The target is the CCL2-like lectin domain-containing protein from Coprinopsis cinerea.

Target sequence: MDSPATLSAGHYVIFNRVLSPRGEKLALTYPGRQRTPVTVSPLDGSSEQAWILRSYDSNSNTWSISPASSPNSQIGWGAGNVPVVLPPNNYVWTLTWTSAGYNIQDGKRTVSWSLNNATAGEEVSIGADATFSGRWVIEKV

Starting minibinder: SLAEEARRFMRPLMKALGLDPDRARSARFARKALELYRFYKNGQITFDDVVIGIKELYADEIARQ

Here is the predicted structure of the unmutated complex.
Amino acid sequence: MDSPATLSAGHYVIFNRVLSPRGEKLALTYPGRQRTPVTVSPLDGSSEQAWILRSYDSNSNTWSISPASSPNSQIGWGAGNVPVVLPPNNYVWTLTWTSAGYNIQDGKRTVSWSLNNATAGEEVSIGADATFSGRWVIEKV
Amino acid sequence: SLAEEARRFMRPLMKALGLDPDRARSARFARKALELYRFYKNGQITFDDVVIGIKELYADEIARQ
């Protein structure tokens, strides 16, 4: 049985299943300003790596994702196919468990979040041909 | 080349897993298998992760046919 416990609303760290070449967990990191690409950095317990997940629709498994340090904002789909923090507007993402972690996808599940190189500072990419780095660990804090 | 190295690694692994490498020959599959191999070679994923990844890539490759 490989399915995790049911995902609940709350505060989370979100890090990639693929480690950095230095063995570091690459955690989703809020850059501290809106309309700037969300990146990954080594998991360090900072508030910029804490995210609030709120269920939008349990039937479609869609969630909003907000930085804990700016909880009235939400991750949306930015120019250049990167996630960016934006003012609230019902931006939602489909979180789907796989055998190796969660996929984070658009509502129609046509694209996924992934890391092209799985290195510190890398921008998250939203694309159709996600690799093994398209799997994320979502861990409650 | 890294691509040849990845193929020499992946073909016997796929056969051991009961998968047919000759049915997975698209450029897309080759690119993704190479990326999976590169992560493994760099210590970024485990051998068990490689097994999971190649099974998923194969299933997806077959489903696209």

Every structure and every change in binding described here came from computation, so these are predictions rather than measurements.

## Variant 1: positions 44, 52 and 53

Let's begin with Q44V/I52M/G53A, which was predicted to destabilize the complex severely. In the starting design, the binder's loop residue Q44 lay against L19, S20 and P21 of the target. It paired backbone to backbone with L19, and made further hydrogen bonds to the target's main chain at L19 and A118. The binder's I52 and G53, on helix 3, only grazed the target around F132.

The variant could not be placed on the target with confidence. Valine has no side-chain group for hydrogen bonding, which made position 44 a suspect, but three mutations had arrived together. The starting sequence remained our working design.

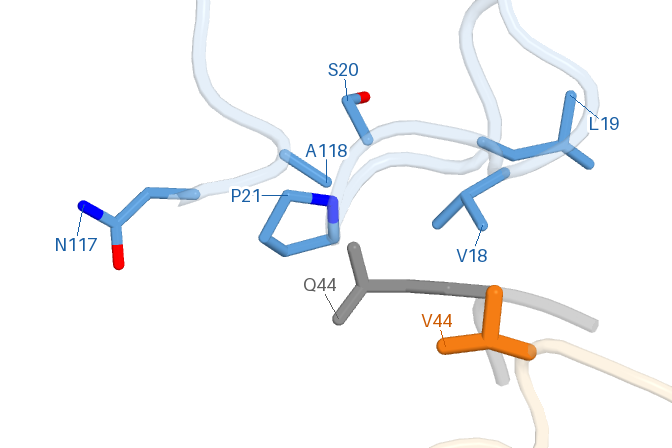
Q44V beside target residues V18 to P21, N117 and A118, with the old side chain in gray, the new one in orange and the target's residues in blue. Each close-up shows one of several predicted models, with close polar atoms joined by dashes; a bond that most other predictions lack is treated as absent in the text.

## Variant 2: positions 35, 44 and 56

With E35K/Q44M/E56R, the modelled interaction became far weaker. The binder's E35, on helix 2, had rested on the target's T131 and hydrogen-bonded to it. Its E56, on helix 3, had made a hydrogen bond to the target's S99 and a salt bridge to R135.

Both charges were now reversed, and Q44 had lost its amide. An arginine facing the target's R135 might well be repelled, but no reliable pose emerged in which to check that. We kept none of these mutations.

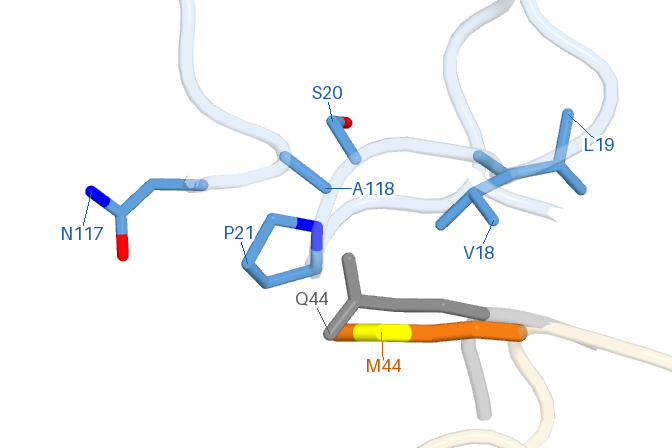
Q44M with target residues V18 to P21, N117 and A118.

## Variant 3: position 44

Q44D, on its own, was predicted to destabilize the complex greatly. Again there was no trustworthy binding arrangement, but this time we could attribute that to one position.

Consider what glutamine offered: an amide that can donate hydrogen bonds to backbone carbonyls, such as those of the target's L19 and A118. Aspartate is shorter and negatively charged, and its carboxylate can only accept. That mismatch probably mattered, and the working design kept Q44.

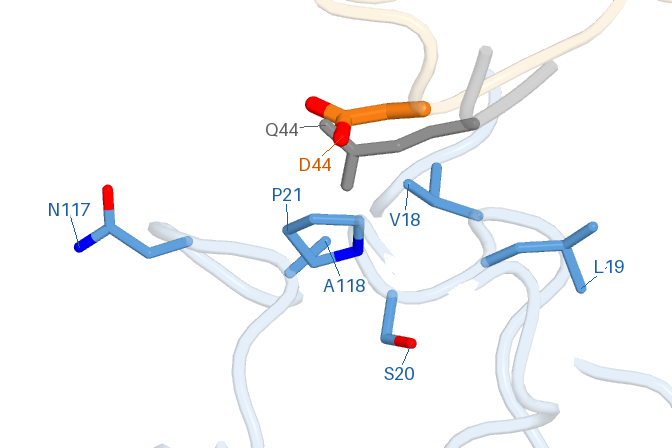
Q44D with target residues V18 to P21, N117 and A118.

## Variant 4: positions 32, 35, 56 and 64

K32Y/E35L/E56Q/R64H gave a much weaker modelled interaction. On helix 2, the binder's K32 had hydrogen-bonded to the target's backbone at D129 and A130, whereas tyrosine simply leaned on A130. The binder's L35 lost hold of the target's T131, Q56 only brushed S99, R135 and their neighbours, and H64 gave up a faint contact with D129.

Elsewhere, the binder's R28 traded its salt bridge with the target's D129 for a hydrogen bond to that residue's backbone, and the binder's L57 settled against T131. The new contacts apparently could not make up for so many polar losses, and the variant was dropped.

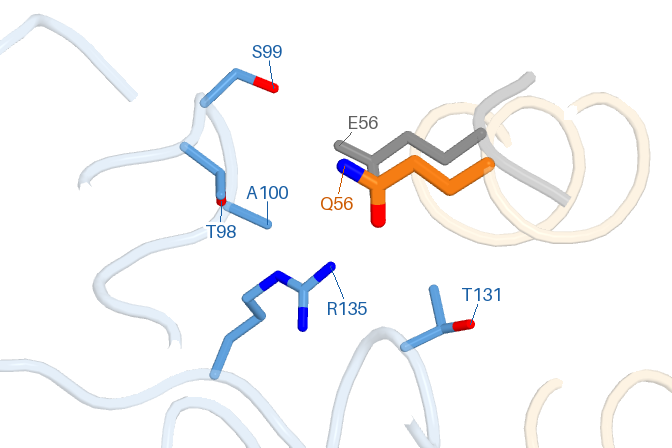
E56Q with target residues T98, S99, A100, T131 and R135.

## Variant 5: positions 35, 42 and 56

A large destabilization was predicted for E35G/N42A/E56G. The two glycines removed the side chains that had reached the target's T131, S99 and R135. The binder's N42, on helix 2, had only skimmed the target's P21.

Glycine also tends to loosen helices, so the binder's own shape may have suffered. Without a dependable pose we could not separate those possibilities, and the working design stood.

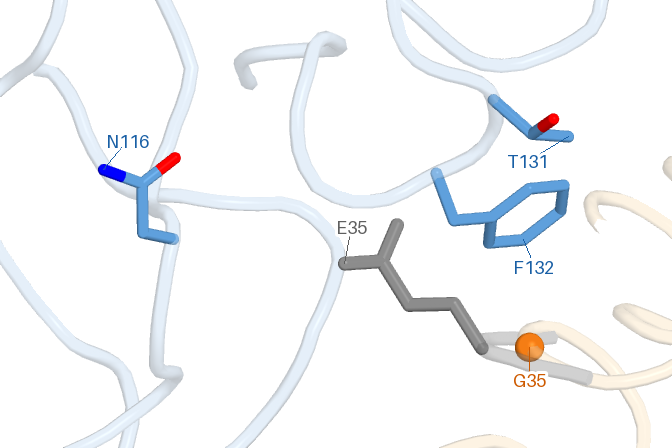
E35G with target residues N116, T131 and F132.

## Variant 6: position 56

The modelled interaction weakened sharply with E56Q alone. Glutamine is about the size of glutamate but neutral. The hydrogen bond to the target's S99 disappeared, and the salt bridge to R135 dwindled to a glancing contact.

Notice that the changes spread to helix 2. The binder's R28 lost its salt bridge to the target's D129, K32 stopped packing on D129, and E35 stopped packing on T131, while the binder's L57 moved against T131. This suggested that the whole binder sat differently with glutamine here, so the cost need not have come from the missing charge itself. We stayed with E56.

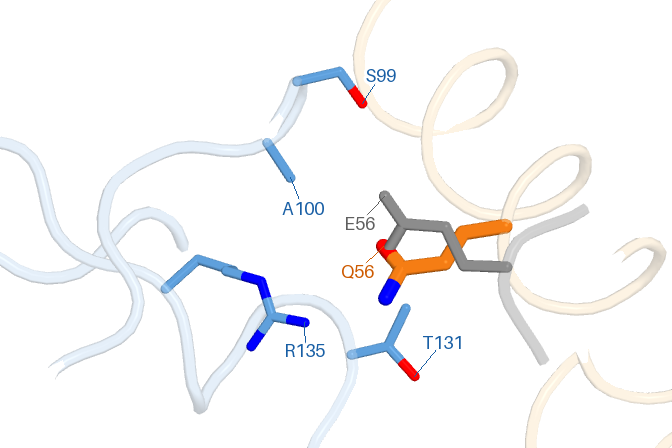
E56Q with target residues S99, A100, T131 and R135.

## Variant 7: position 32

K32L was predicted to stabilize the complex. The binder's lysine had packed on the target's D129 and hydrogen-bonded to the backbone of D129 and A130, yet leucine made only light contact with either. The binder's E35 also lost its packing on the target's T131.

So the contacts did not explain the gain. Leucine suits a helix and is easier to shield from water than lysine, but that was only a possible reason. K32L entered the working design.

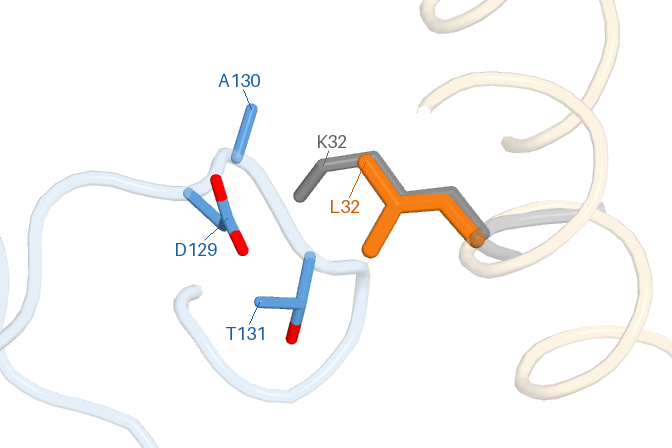
K32L with target residues D129, A130 and T131.

## Variant 8: positions 32, 45 and 56

Under L32K/I45A/E56L, the modelled interaction grew far weaker. This variant undid the favorable leucine at 32 and removed E56's polar links to the target's S99 and R135. It also trimmed the binder's loop residue I45, which had packed against the target's V18 and F132.

Alanine would probably leave that hydrophobic patch poorly covered. No credible pose was found, however, and the blame could not be divided among the mutations. All three were discarded.

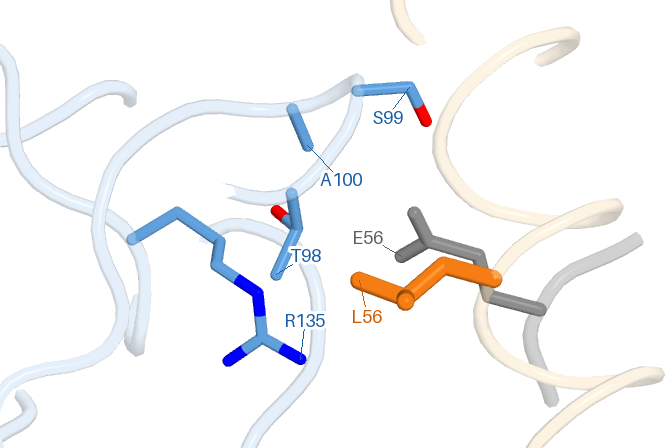
E56L with target residues T98, S99, A100 and R135.

## Variant 9: position 28

R28L was predicted to destabilize the complex heavily. The binder's R28, on helix 2, had formed a salt bridge with the target's D129, and with leucine there the binder no longer found a well-defined position.

A short, nonpolar side chain offers a carboxylate neither an opposite charge nor a hydrogen bond. Since this was the only mutation, we could reasonably infer that the pairing helped anchor helix 2. R28 stayed.

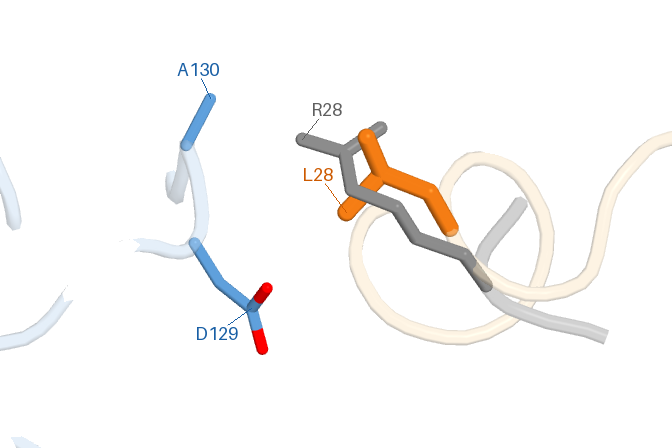
R28L with target residues D129 and A130, the variant laid onto the earlier design's pose.

## Variant 10: position 49

For D49G, the modelled interaction was much weaker. The binder's D49, on helix 3, had done two jobs, forming a salt bridge with the target's R17 and packing against F132. Glycine lost the bridge and scarcely reached the ring.

Around it, the binder's I52 gained packing on the target's A100, E56 switched its hydrogen bond from the target's S99 to T98, and Q44 lost one to the target's backbone at N117. The missing salt bridge was a likely cause of the decline, although glycine may also have loosened the helix. We retained D49.

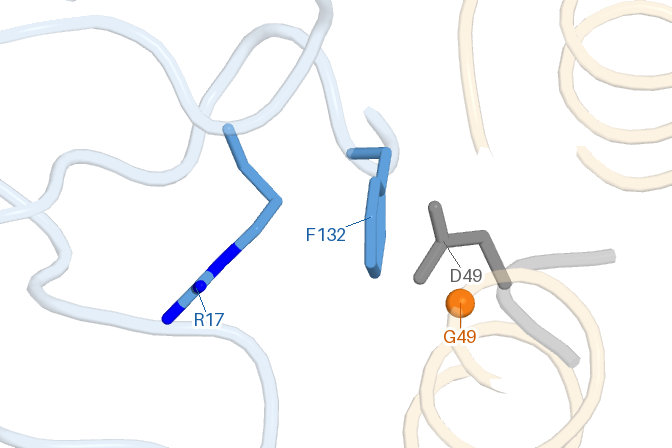
D49G with target residues R17 and F132.

## Variant 11: positions 35, 39 and 48

The modelled interaction became stronger with E35Q/F39W/D48E. In the working design, E35 had been only loosely in touch with the target's T131, and glutamine restored a hydrogen bond there. On the same helix, F39 had packed on the target's V18, A118 and S133. Tryptophan kept V18 and S133 and exchanged A118 for F132. Position 48, on helix 3, had no lasting contact either way.

The binder's D60 also came to rest on the target's A130, while Q44 lost hydrogen bonds to the target's backbone at N117 and A118. A broader aromatic ring plausibly suited the hydrophobic patch, but no mutation here was tested alone. All three were carried forward.

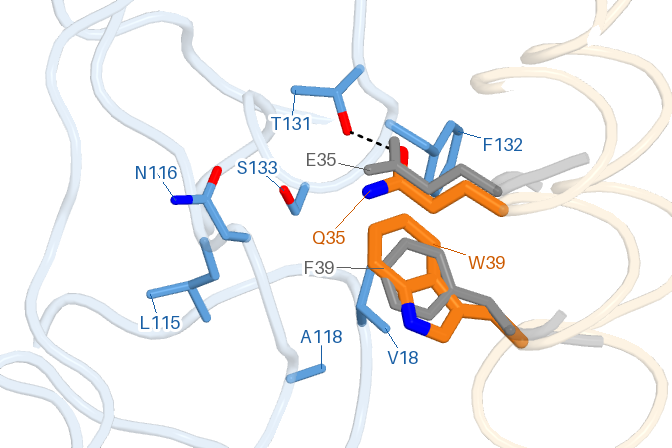
F39W and E35Q with target residues V18, L115, N116, A118, T131, F132 and S133.

## Variant 12: positions 22, 27, 56 and 57

D22E/A27S/E56V/L57V was predicted to make the complex more stable. The binder's positions 22, in a loop, and 27, on helix 2, stayed clear of the target, and position 57 grazed the target's A130 before and after. V56 gave up both the hydrogen bond to the target's S99 and the salt bridge to R135, keeping only faint contact with A130 and R135.

The one gain was that the binder's L32 now packed on the target's T131, which hardly accounted for the result. We did learn that E56's polar contacts were dispensable in this setting, despite the earlier cost of E56Q. All four mutations joined the working design.

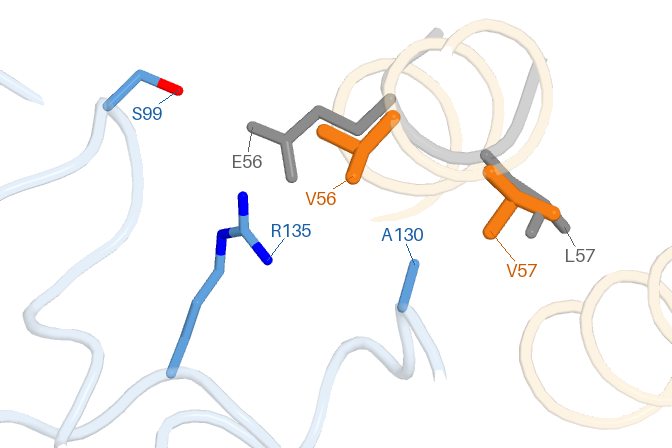
E56V and L57V with target residues S99, A130 and R135.

## Variant 13: positions 32, 49 and 53

L32I/D49L/G53D left the modelled interaction far weaker. The binder's L32 had packed on the target's D129 and T131, but isoleucine held neither. L49 lay against the target's R17 without being able to pair with its charge, and no longer packed on F132.

The binder's new D53 did pack on the target's F132 and form a salt bridge with R135. Meanwhile, the binder's Q35 lost its hydrogen bond to T131, and I52 came away from the target's A100 and F132. The new aspartate may have crowded its neighbour, and its salt bridge did not rescue the variant, which we set aside.

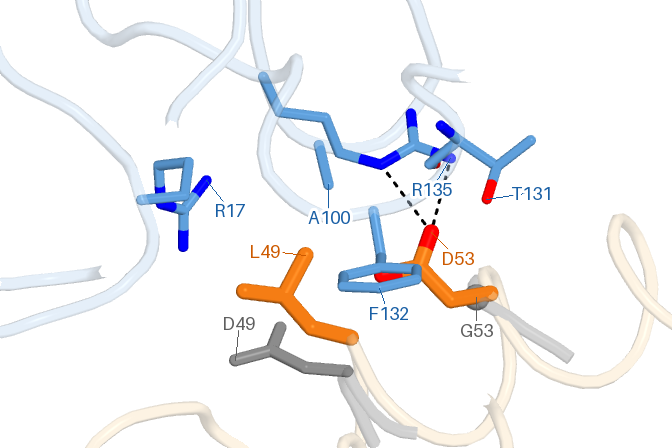
D49L and G53D with target residues R17, A100, T131, F132 and R135.

## Variant 14: position 44

The prediction for Q44L was a strongly destabilized complex. In the working design, Q44 still hydrogen-bonded to the backbone of the target's L19 and packed along L19, S20 and P21. With leucine, no convincing pose remained.

Leucine supplies bulk but no side-chain hydrogen bond. Taken with Q44D, and consistent with the valine and methionine variants, this suggested that the target's loop needed a donor with glutamine's reach. Q44 was kept.

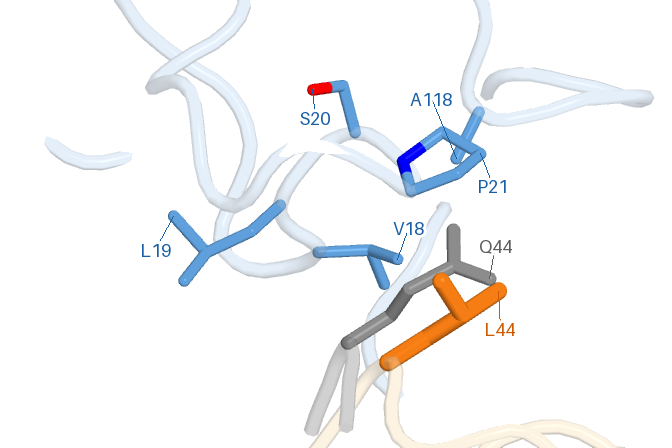
Q44L with target residues V18 to P21 and A118.

## Variant 15: position 36

L36Y weakened the modelled interaction a great deal. Both leucine and tyrosine packed on the target's F132, so the visible damage lay elsewhere along helix 2. The binder's R31 lost a salt bridge that it had by now formed with the target's D129, and the binder's L32 and Q35 lost their packing and hydrogen bond, respectively, with T131.

The larger ring probably pushed the helix away from this stretch of the target. The working design kept L36.

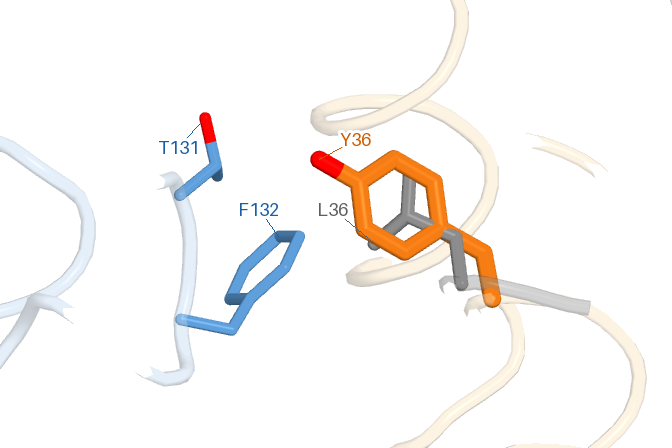
L36Y with target residues T131 and F132.

## Variant 16: positions 31, 32, 36 and 64

R31F/L32M/L36F/R64G was predicted to destabilize the complex by a wide margin. The binder's F31 could not replace arginine's salt bridge to the target's D129, M32 merely brushed T131, and G64 lost a slight contact with A128. The binder's F36 packed on both T131 and F132 of the target.

Even so, the binder's Q35 lost its hydrogen bond to T131, I45 left F132, and I52 left the target's A100. This echoed the apparent crowding with L36Y, although the other mutations could have contributed. None was adopted.

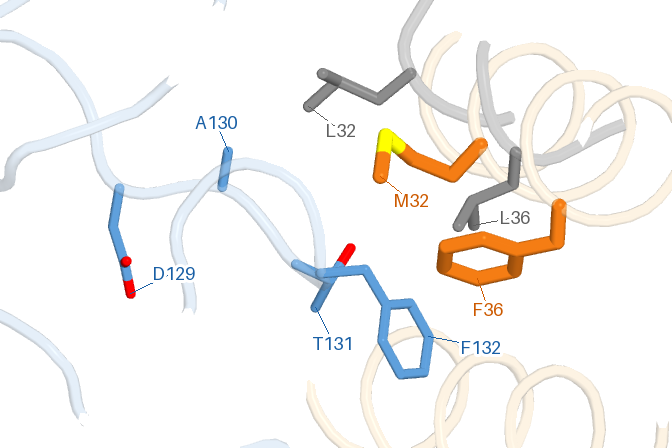
L36F and L32M with target residues D129, A130, T131 and F132.

## What the predictions favor

The best design overall was variant 12, which carried D22E/A27S/K32L/E35Q/F39W/D48E/E56V/L57V. Its modelled interaction was far stronger than that of the starting design, and its interface was predicted with confidence.

Final minibinder: SLAEEARRFMRPLMKALGLDPERARSSRFARLALQLYRWYKNGQITFEDVVIGIKVVYADEIARQ

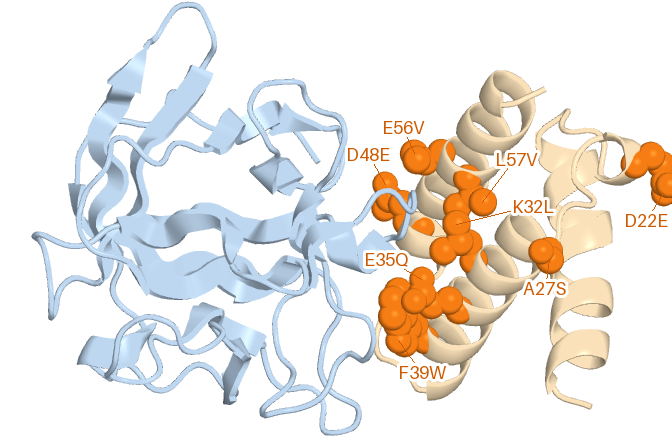
The whole final complex, with the target in pale blue, the binder in pale orange and the side chains that differ from the start as orange spheres.

So what did this target want from a binder? The predictions favored a hydrophobic cluster around the target's F132, built from the binder's L36, W39, I45 and I52, with W39 and I45 also covering the target's V18. Size seemed to matter: tryptophan was accommodated at 39, while leucine did better than either aromatic tried at 36.

Around that cluster, they favored glutamine at binder position 44 for the backbone of the target's L19, aspartate at 49 for the target's R17, and arginine at 28 for the target's D129. Each was supported by single mutations. The binder's R31 added another bridge to D129, Q35 hydrogen-bonded to the target's T131, and D60 rested on A130, though their separate worth was not established. At binder position 32, leucine was preferred to lysine.

The changes to avoid, on these predictions, were replacing the amide at 44, removing the charges at 28 and 49, and adding bulk at 36. Position 56 called for caution: glutamine alone was very costly, yet valine appeared in the best design, so a strong predicted interaction did not require a salt bridge to the target's R135.